Q: The target is Immunity protein 70, with this sequence: MAVGFSVDIFFYEAGHPDFLHSFFSTISYHTEPEGWGTKYPLLMQDLYFKKLNWKDAPEALRNVEEIRGVLNKLSPSEVVWDIENVSKQPPWKDKIPNKITSLANYHMIQGTIFLDLLKHALEKSAEYKVDVIIEKLGR

The starting minibinder is: DSNPDYFMQDEPLRKRVERILAKKNIARLEESLAIAQQMRSGYVKELKKSTGDAARSARLLIAYAAFLIILINQALAKKRA

The predicted pose of the binder on its target:
Amino acid sequence: MAVGFSVDIFFYEAGHPDFLHSFFSTISYHTEPEGWGTKYPLLMQDLYFKKLNWKDAPEALRNVEEIRGVLNKLSPSEVVWDIENVSKQPPWKDKIPNKITSLANYHMIQGTIFLDLLKHALEKSAEYKVDVIIEKLGR
Amino acid sequence: DSNPDYFMQDEPLRKRVERILAKKNIARLEESLAIAQQMRSGYVKELKKSTGDAARSARLLIAYAAFLIILINQALAKKRA
Repeated sequence: MAVGFSVDIFFYEAGHPDFLHSFFSTISYHTEPEGWGTKYPLLMQDLYFKKLNWKDAPEALRNVEEIRGVLNKLSPSEVVWDIENVSKQPPWKDKIPNKITSLANYHMIQGTIFLDLLKHALEKSAEYKVDVIIEKLGR
Repeated sequence: DSNPDYFMQDEPLRKRVERILAKKNIARLEESLAIAQQMRSGYVKELKKSTGDAARSARLLIAYAAFLIILINQALAKKRA
């Protein structure tokens, strides 16, 4: 099974659903003090639970850059694996590679950070005028 | 695992992709074909350096890219007929 951001025929693989949930949990915990989706509803509500309308992709891109700025100032040790269970630890929390220097690059797959996977999906959404969804391939 | 039939049998997914492709002209379909071929090639390379769950995911995505290639060629055939 692979989960990722799907737009048109493009698929931006993010790996396992739990790791993608950790990405969104980390964003919400550190950027949304009033609760999930209160500051970035396009990403945390529309995209995460339903779909992101392509007309909203430019605003969502601005959200991504704001989030990058915040996460880039935070230590990788501040990752949140599950916002509904913040005590839950990553499987390898003590073995963070040196190339991971902040929360902005903590979540990555095949050398590409999740913020850039999301950025690319949003760019294609705006260009091709096709909504973005989170899709699970292979059950 | 790398067999496109896995996704061809997923009727909701197949029909959604078919609807997307039906809206494209020949130039866009040819662009889509090149992208799907690059996806497949990229995941073949990823498979060669992967084990365990990463290898399973790479094989699955090779199958997905192959499935896209089949549907894109079918859409091209319809447009050129």

A: All structures and outcomes here are computed rather than measured, with each substitution judged by how a predicted interface scores.

Q: What does R28->M do in the binder's third helix?

A: It is predicted to be tolerated, and the parent sequence stays as it is. R28 only grazes the target's Y128, and methionine finds no lasting contact, so there seems to be little to lose here in this design.

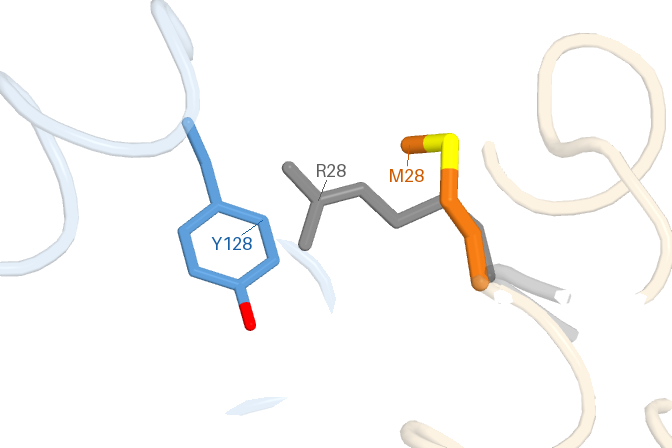
R28->M beside target Y128, with the old side chain gray, the new one orange and target residues blue. Throughout, dashed lines are the polar contacts of just the one model drawn; the text counts only contacts that most of the models share.

Q: And Y64->F, in the fourth helix?

A: Predicted binding is essentially unchanged, so the parent keeps Y64. Either ring rests against the target's L137, which suggests that this hydrophobic contact does not need the hydroxyl.

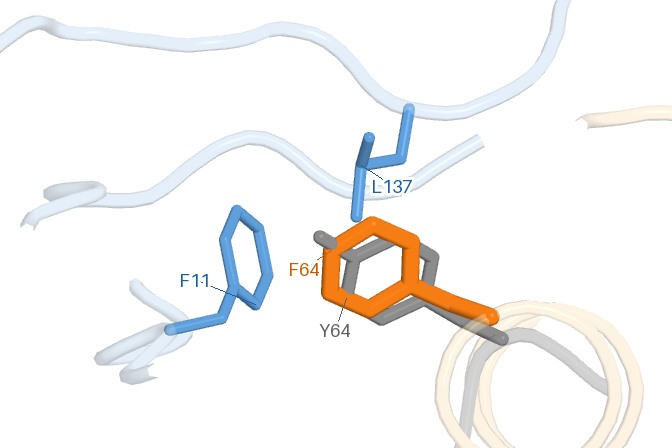
Y64->F with target F11 and L137.

Q: How does L13->R in the second helix fare together with I35->N in the third?

A: This candidate scores below the parent. L13 lightly brushes the target's E135 and L137, whereas arginine lies against target F11 and L137 and forms a salt bridge with target E13. Asparagine trades I35's contacts with target I9 and F10 for one with Y128, and the binder docks differently. Losing that hydrophobic fit may be the cost, though neither substitution is tested alone.

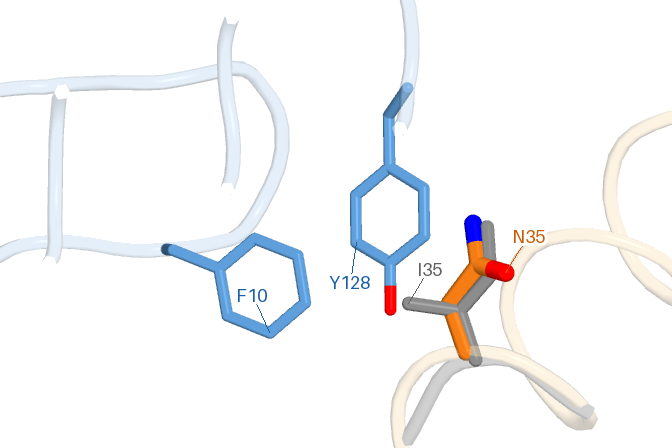
I35->N with target F10 and Y128, the old binder overlaid on the new pose.

Q: What about L61->K, in the fourth helix?

A: The modelled interaction gets weaker. Leucine touches the target's A2, F11 and E13, while lysine keeps only E13, now with a salt bridge. The binder's Y43 also loses its hydrogen bond to that glutamate, and its E46 leaves target Q110. An exposed charge pair apparently does not repay these losses.

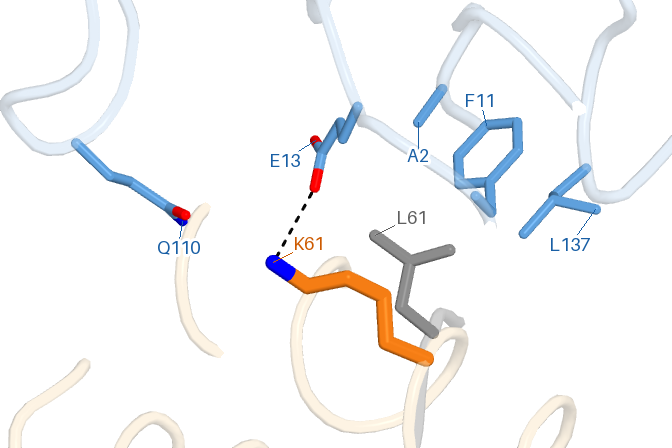
L61->K with target A2, F11, E13, Q110 and L137.

Q: What happens with R16->M and I20->V, both in the second helix?

A: The pair is predicted to be tolerated, but is not carried forward. R16's salt bridge to the target's E135 gives way to methionine lying against target F11, and valine touches target D8 as isoleucine does. The pose changes, so this says little about the bridge's value in the original arrangement.

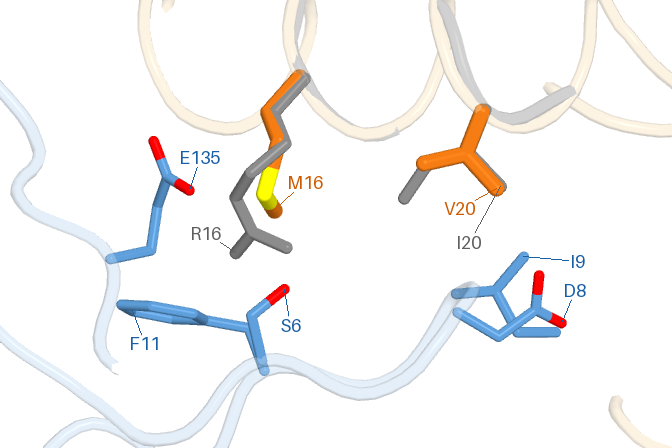
R16->M and I20->V with target S6, D8, I9, F11 and E135, the old binder overlaid on the new pose.

Q: Suppose R16->K is paired with L68->E in the fourth helix?

A: Predicted binding is reduced. Lysine hardly reaches the target's E135, so the salt bridge goes. L68 only skims target I9, and glutamate sits more closely against it, putting a charge beside a hydrophobic side chain. The binder's I20 and L21 gain contact with I9 while its I35 loses it. Either substitution could be responsible.

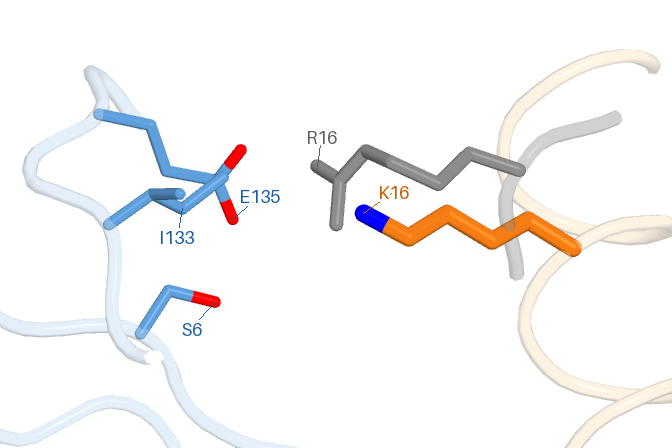
R16->K with target S6, I133 and E135.

Q: How about L13->H with R28->F?

A: Together they are predicted to be damaging. Histidine loses L13's faint contacts with the target's E135 and L137. Phenylalanine settles against target F10 and Y128, more than R28 manages, but the binder's F7, I20 and I35 come away from target L137, D8 and I9, respectively. Those losses may outweigh the new aromatic contacts.

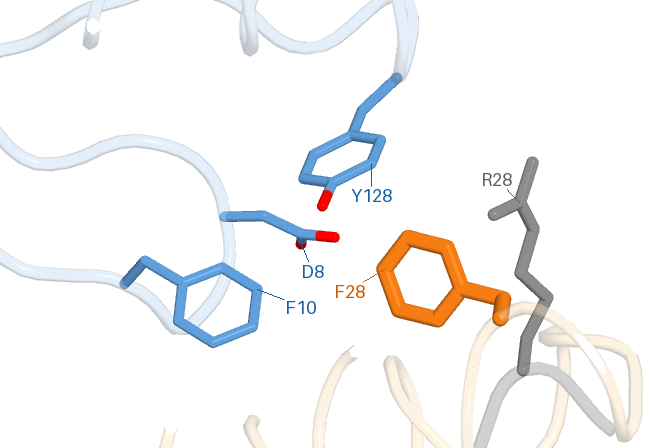
R28->F with target D8, F10 and Y128.

Q: What comes of K24->H, in the loop after the second helix, with S32->D in the third helix?

A: Predicted binding is improved, and this candidate becomes the parent sequence. Histidine replaces K24's salt bridge to the target's D8 with a hydrogen bond. Aspartate fits against target I9, which serine only grazes, although it also sits near the like charge of D8. The binder's R28 now forms a salt bridge with D8, and its I20 and L21 meet I9, while I35 lets go of it. A closer fit around this target loop may explain the gain, which belongs to the pair jointly.

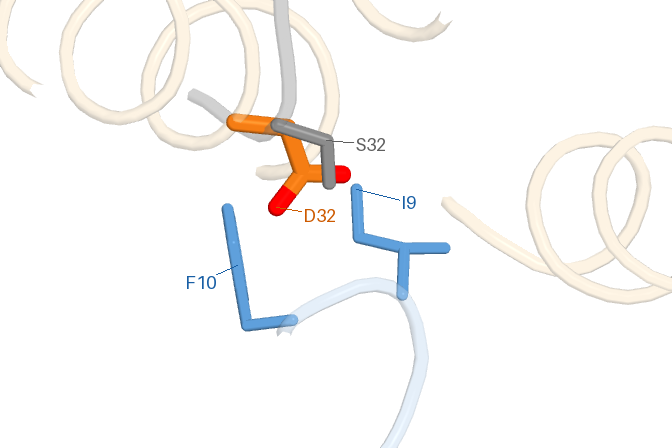
S32->D with target I9 and F10.

Q: What does S57->E do in the fourth helix?

A: The modelled interaction gets stronger, so E57 joins the parent. Serine hydrogen-bonds to the target's E13, whereas glutamate puts a like charge near it, which would normally be unfavorable. The binder's A54 gains a backbone hydrogen bond to target Q110, and its L60 leaves target M1. The contacts do not clearly explain the improvement.

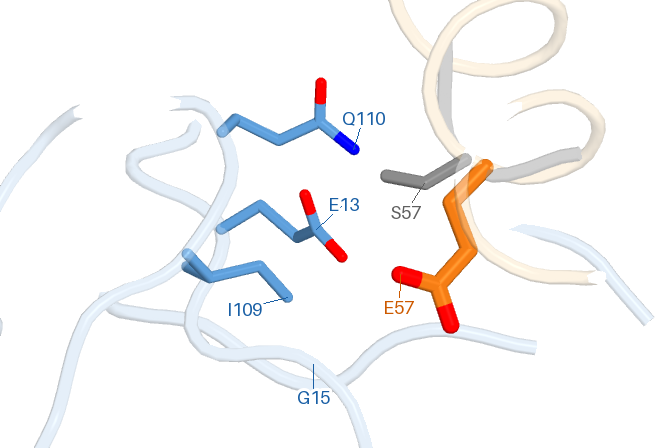
S57->E with target E13, G15, I109 and Q110.

Q: And E57->Q combined with L61->P?

A: This scores above the parent, and both substitutions are carried forward. Glutamine removes the like charge near the target's E13 and only brushes E13 and Q110. Proline keeps leucine's contacts with those residues but gives up target F11, which the binder's Y64 now touches. Binder L13 also gains target L137, and binder V17 gains target I9. Charge relief or a reseated helix could account for the result, but their effects cannot be separated.

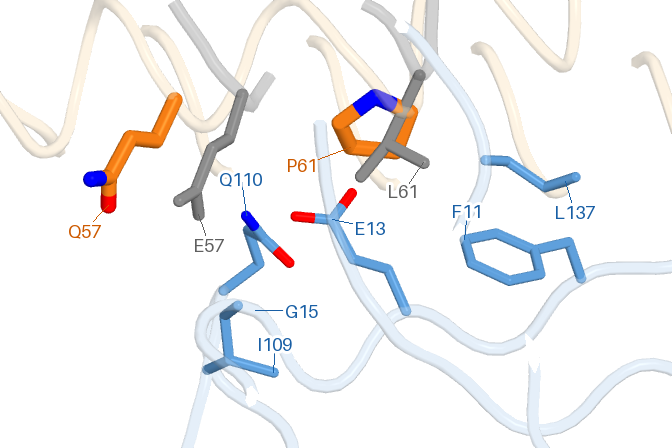
L61->P and E57->Q with target F11, E13, G15, I109, Q110 and L137.

Q: What about Q57->M with Y64->P?

A: Predicted binding is sharply reduced, and no reliable placement of the binder emerges. Q57 has only light contacts, but Y64 by now hydrogen-bonds to the backbone of the target's I9 and lies against target F11 and L137. Proline offers neither the aromatic ring nor the hydroxyl and can disrupt a helix. That makes it the likelier cause, although proline is accommodated at binder position 61.

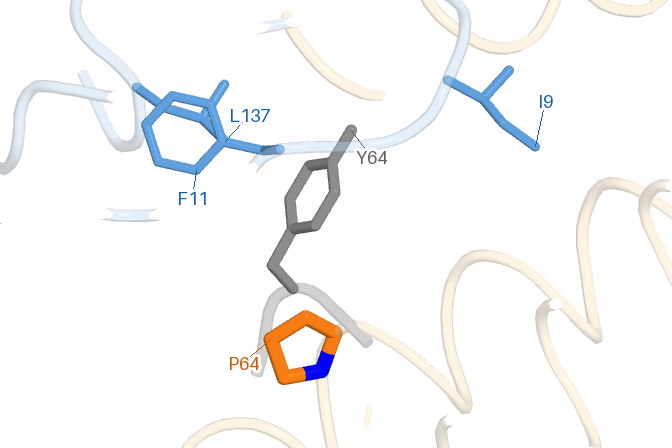
Y64->P with target I9, F11 and L137.

Q: How do V17->F and I20->M fare in the second helix?

A: They are predicted to be severely damaging. Valine sits against the target's I9, while phenylalanine merely skims target D8. Methionine keeps I20's contacts with both. The binder's L21 also loses I9, and its Y43 and E46 lose target Q110. The bulky ring may not fit the space around I9, though it is not tested alone.

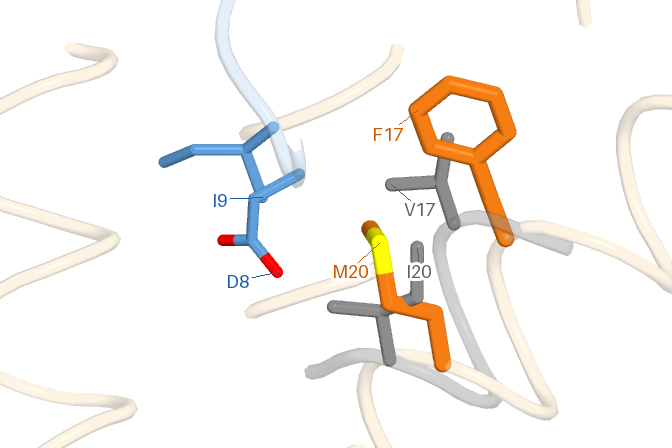
I20->M and V17->F with target D8 and I9.

Q: What is the effect of D32->E with L68->E?

A: The candidate scores far below the parent. The longer acid at position 32 stays near the target's D8 and I9 and also reaches target F10 and Y128. L68 touches both I9 and F10 in the parent, but glutamate keeps only I9. The binder's E31 also loses its hydrogen bond to Y128. Pressing negative charges against a hydrophobic patch is a plausible cause.

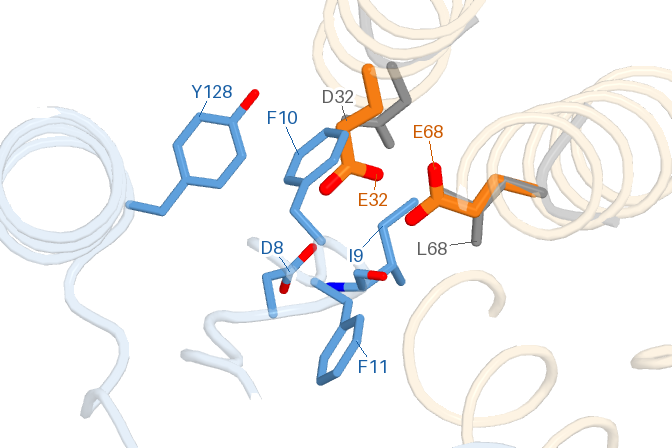
D32->E and L68->E with target D8, I9, F10, F11 and Y128.

Q: And L68->F by itself?

A: The modelled interaction gets much weaker. Phenylalanine touches the target's I9 and F10 just as leucine does, but the pose shifts. In the first helix, the binder's Y6 loses target G138 and its hydrogen bond to the backbone of R139, and binder F7 loses target L137. New contacts form, including binder P12 with L137, yet the larger ring seems to push the binder out of its better seat.

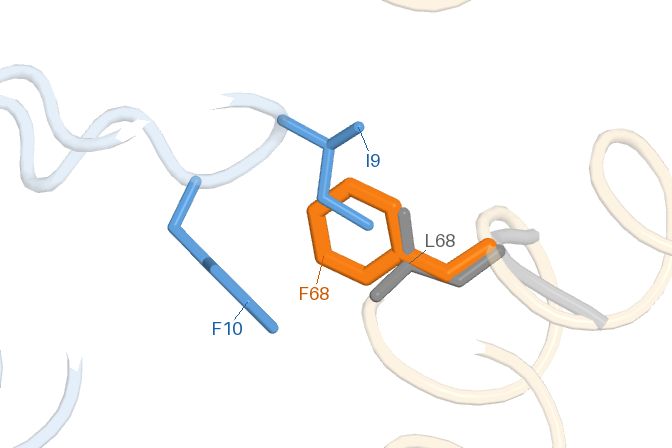
L68->F with target I9 and F10, the old binder overlaid on the new pose.

Q: What happens with R28->H and, in the fourth helix, L60->P?

A: Predicted binding is reduced. Histidine stays against the target's Y128 but lacks the salt bridge to target D8 that R28 makes in this parent. Proline gives up L60's contact with target A2 and hardly reaches target E13. The hydrogen bond to Y128 also passes from the binder's E31 to its D32. The missing bridge, a disturbed helix or both may be responsible.

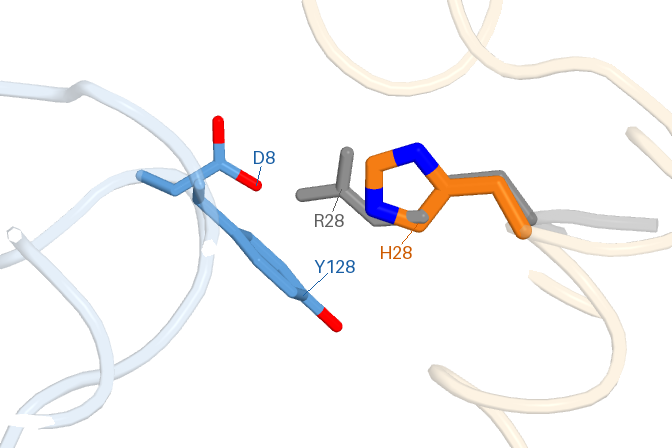
R28->H with target D8 and Y128.

Q: How about L21->S in the second helix with D32->W?

A: The pair scores below the parent. Serine retains little of L21's contact with the target's I9. Tryptophan hydrogen-bonds to target D8 and spreads across target I9, F10, Y128 and V130, much further than aspartate. However, the pose shifts, and the binder's Y6 and F7 lose their hold on target L137, G138 and R139. A broader local contact apparently does not compensate.

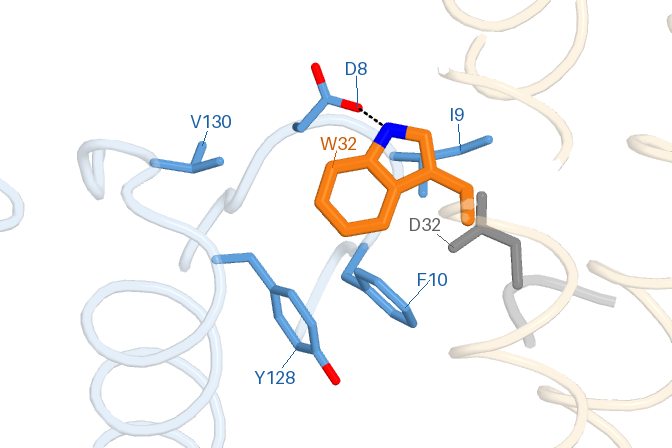
D32->W with target D8, I9, F10, Y128 and V130.

Q: Which design comes out best overall?

A: The one carrying K24->H, S32->D, S57->Q and L61->P scores far above the start and has a confidently predicted interface. Its sequence is: DSNPDYFMQDEPLRKRVERILAKHNIARLEEDLAIAQQMRSGYVKELKKSTGDAARQARLPIAYAAFLIILINQALAKKRA

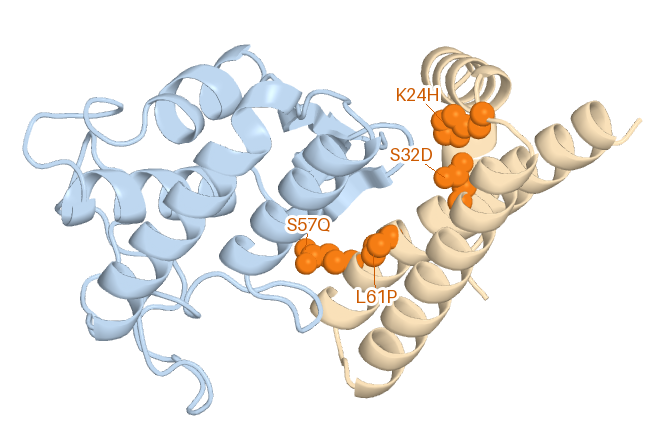
The final complex, with the target pale blue, the binder pale orange and side chains that differ from the start as orange spheres.

Q: What does this target want from a binder?

A: The predictions favor a close, mostly hydrophobic fit around the target's I9, F10 and F11. The binder supplies it with moderately sized aliphatic side chains at V17, I20, L21, I35, M39 and L68, and an aromatic ring at Y64. Its Y6, F7 and L13 cover the target's L137 to R139.

Around that core, the favored design pairs binder R16 with target E135 and binder R28 with target D8, and hydrogen-bonds binder E31 to target Y128. It has a short aspartate at position 32, and uncharged Q57 and compact P61 facing target E13 and Q110.

The predictions disfavor phenylalanine at binder position 68 and lysine at 61. With less certainty, since these come in pairs, they also disfavor glutamate at 68, extra bulk at 17 or 32, and proline at 60 or 64. A new salt bridge or a larger contact is not enough if the rest of the modelled interface loosens.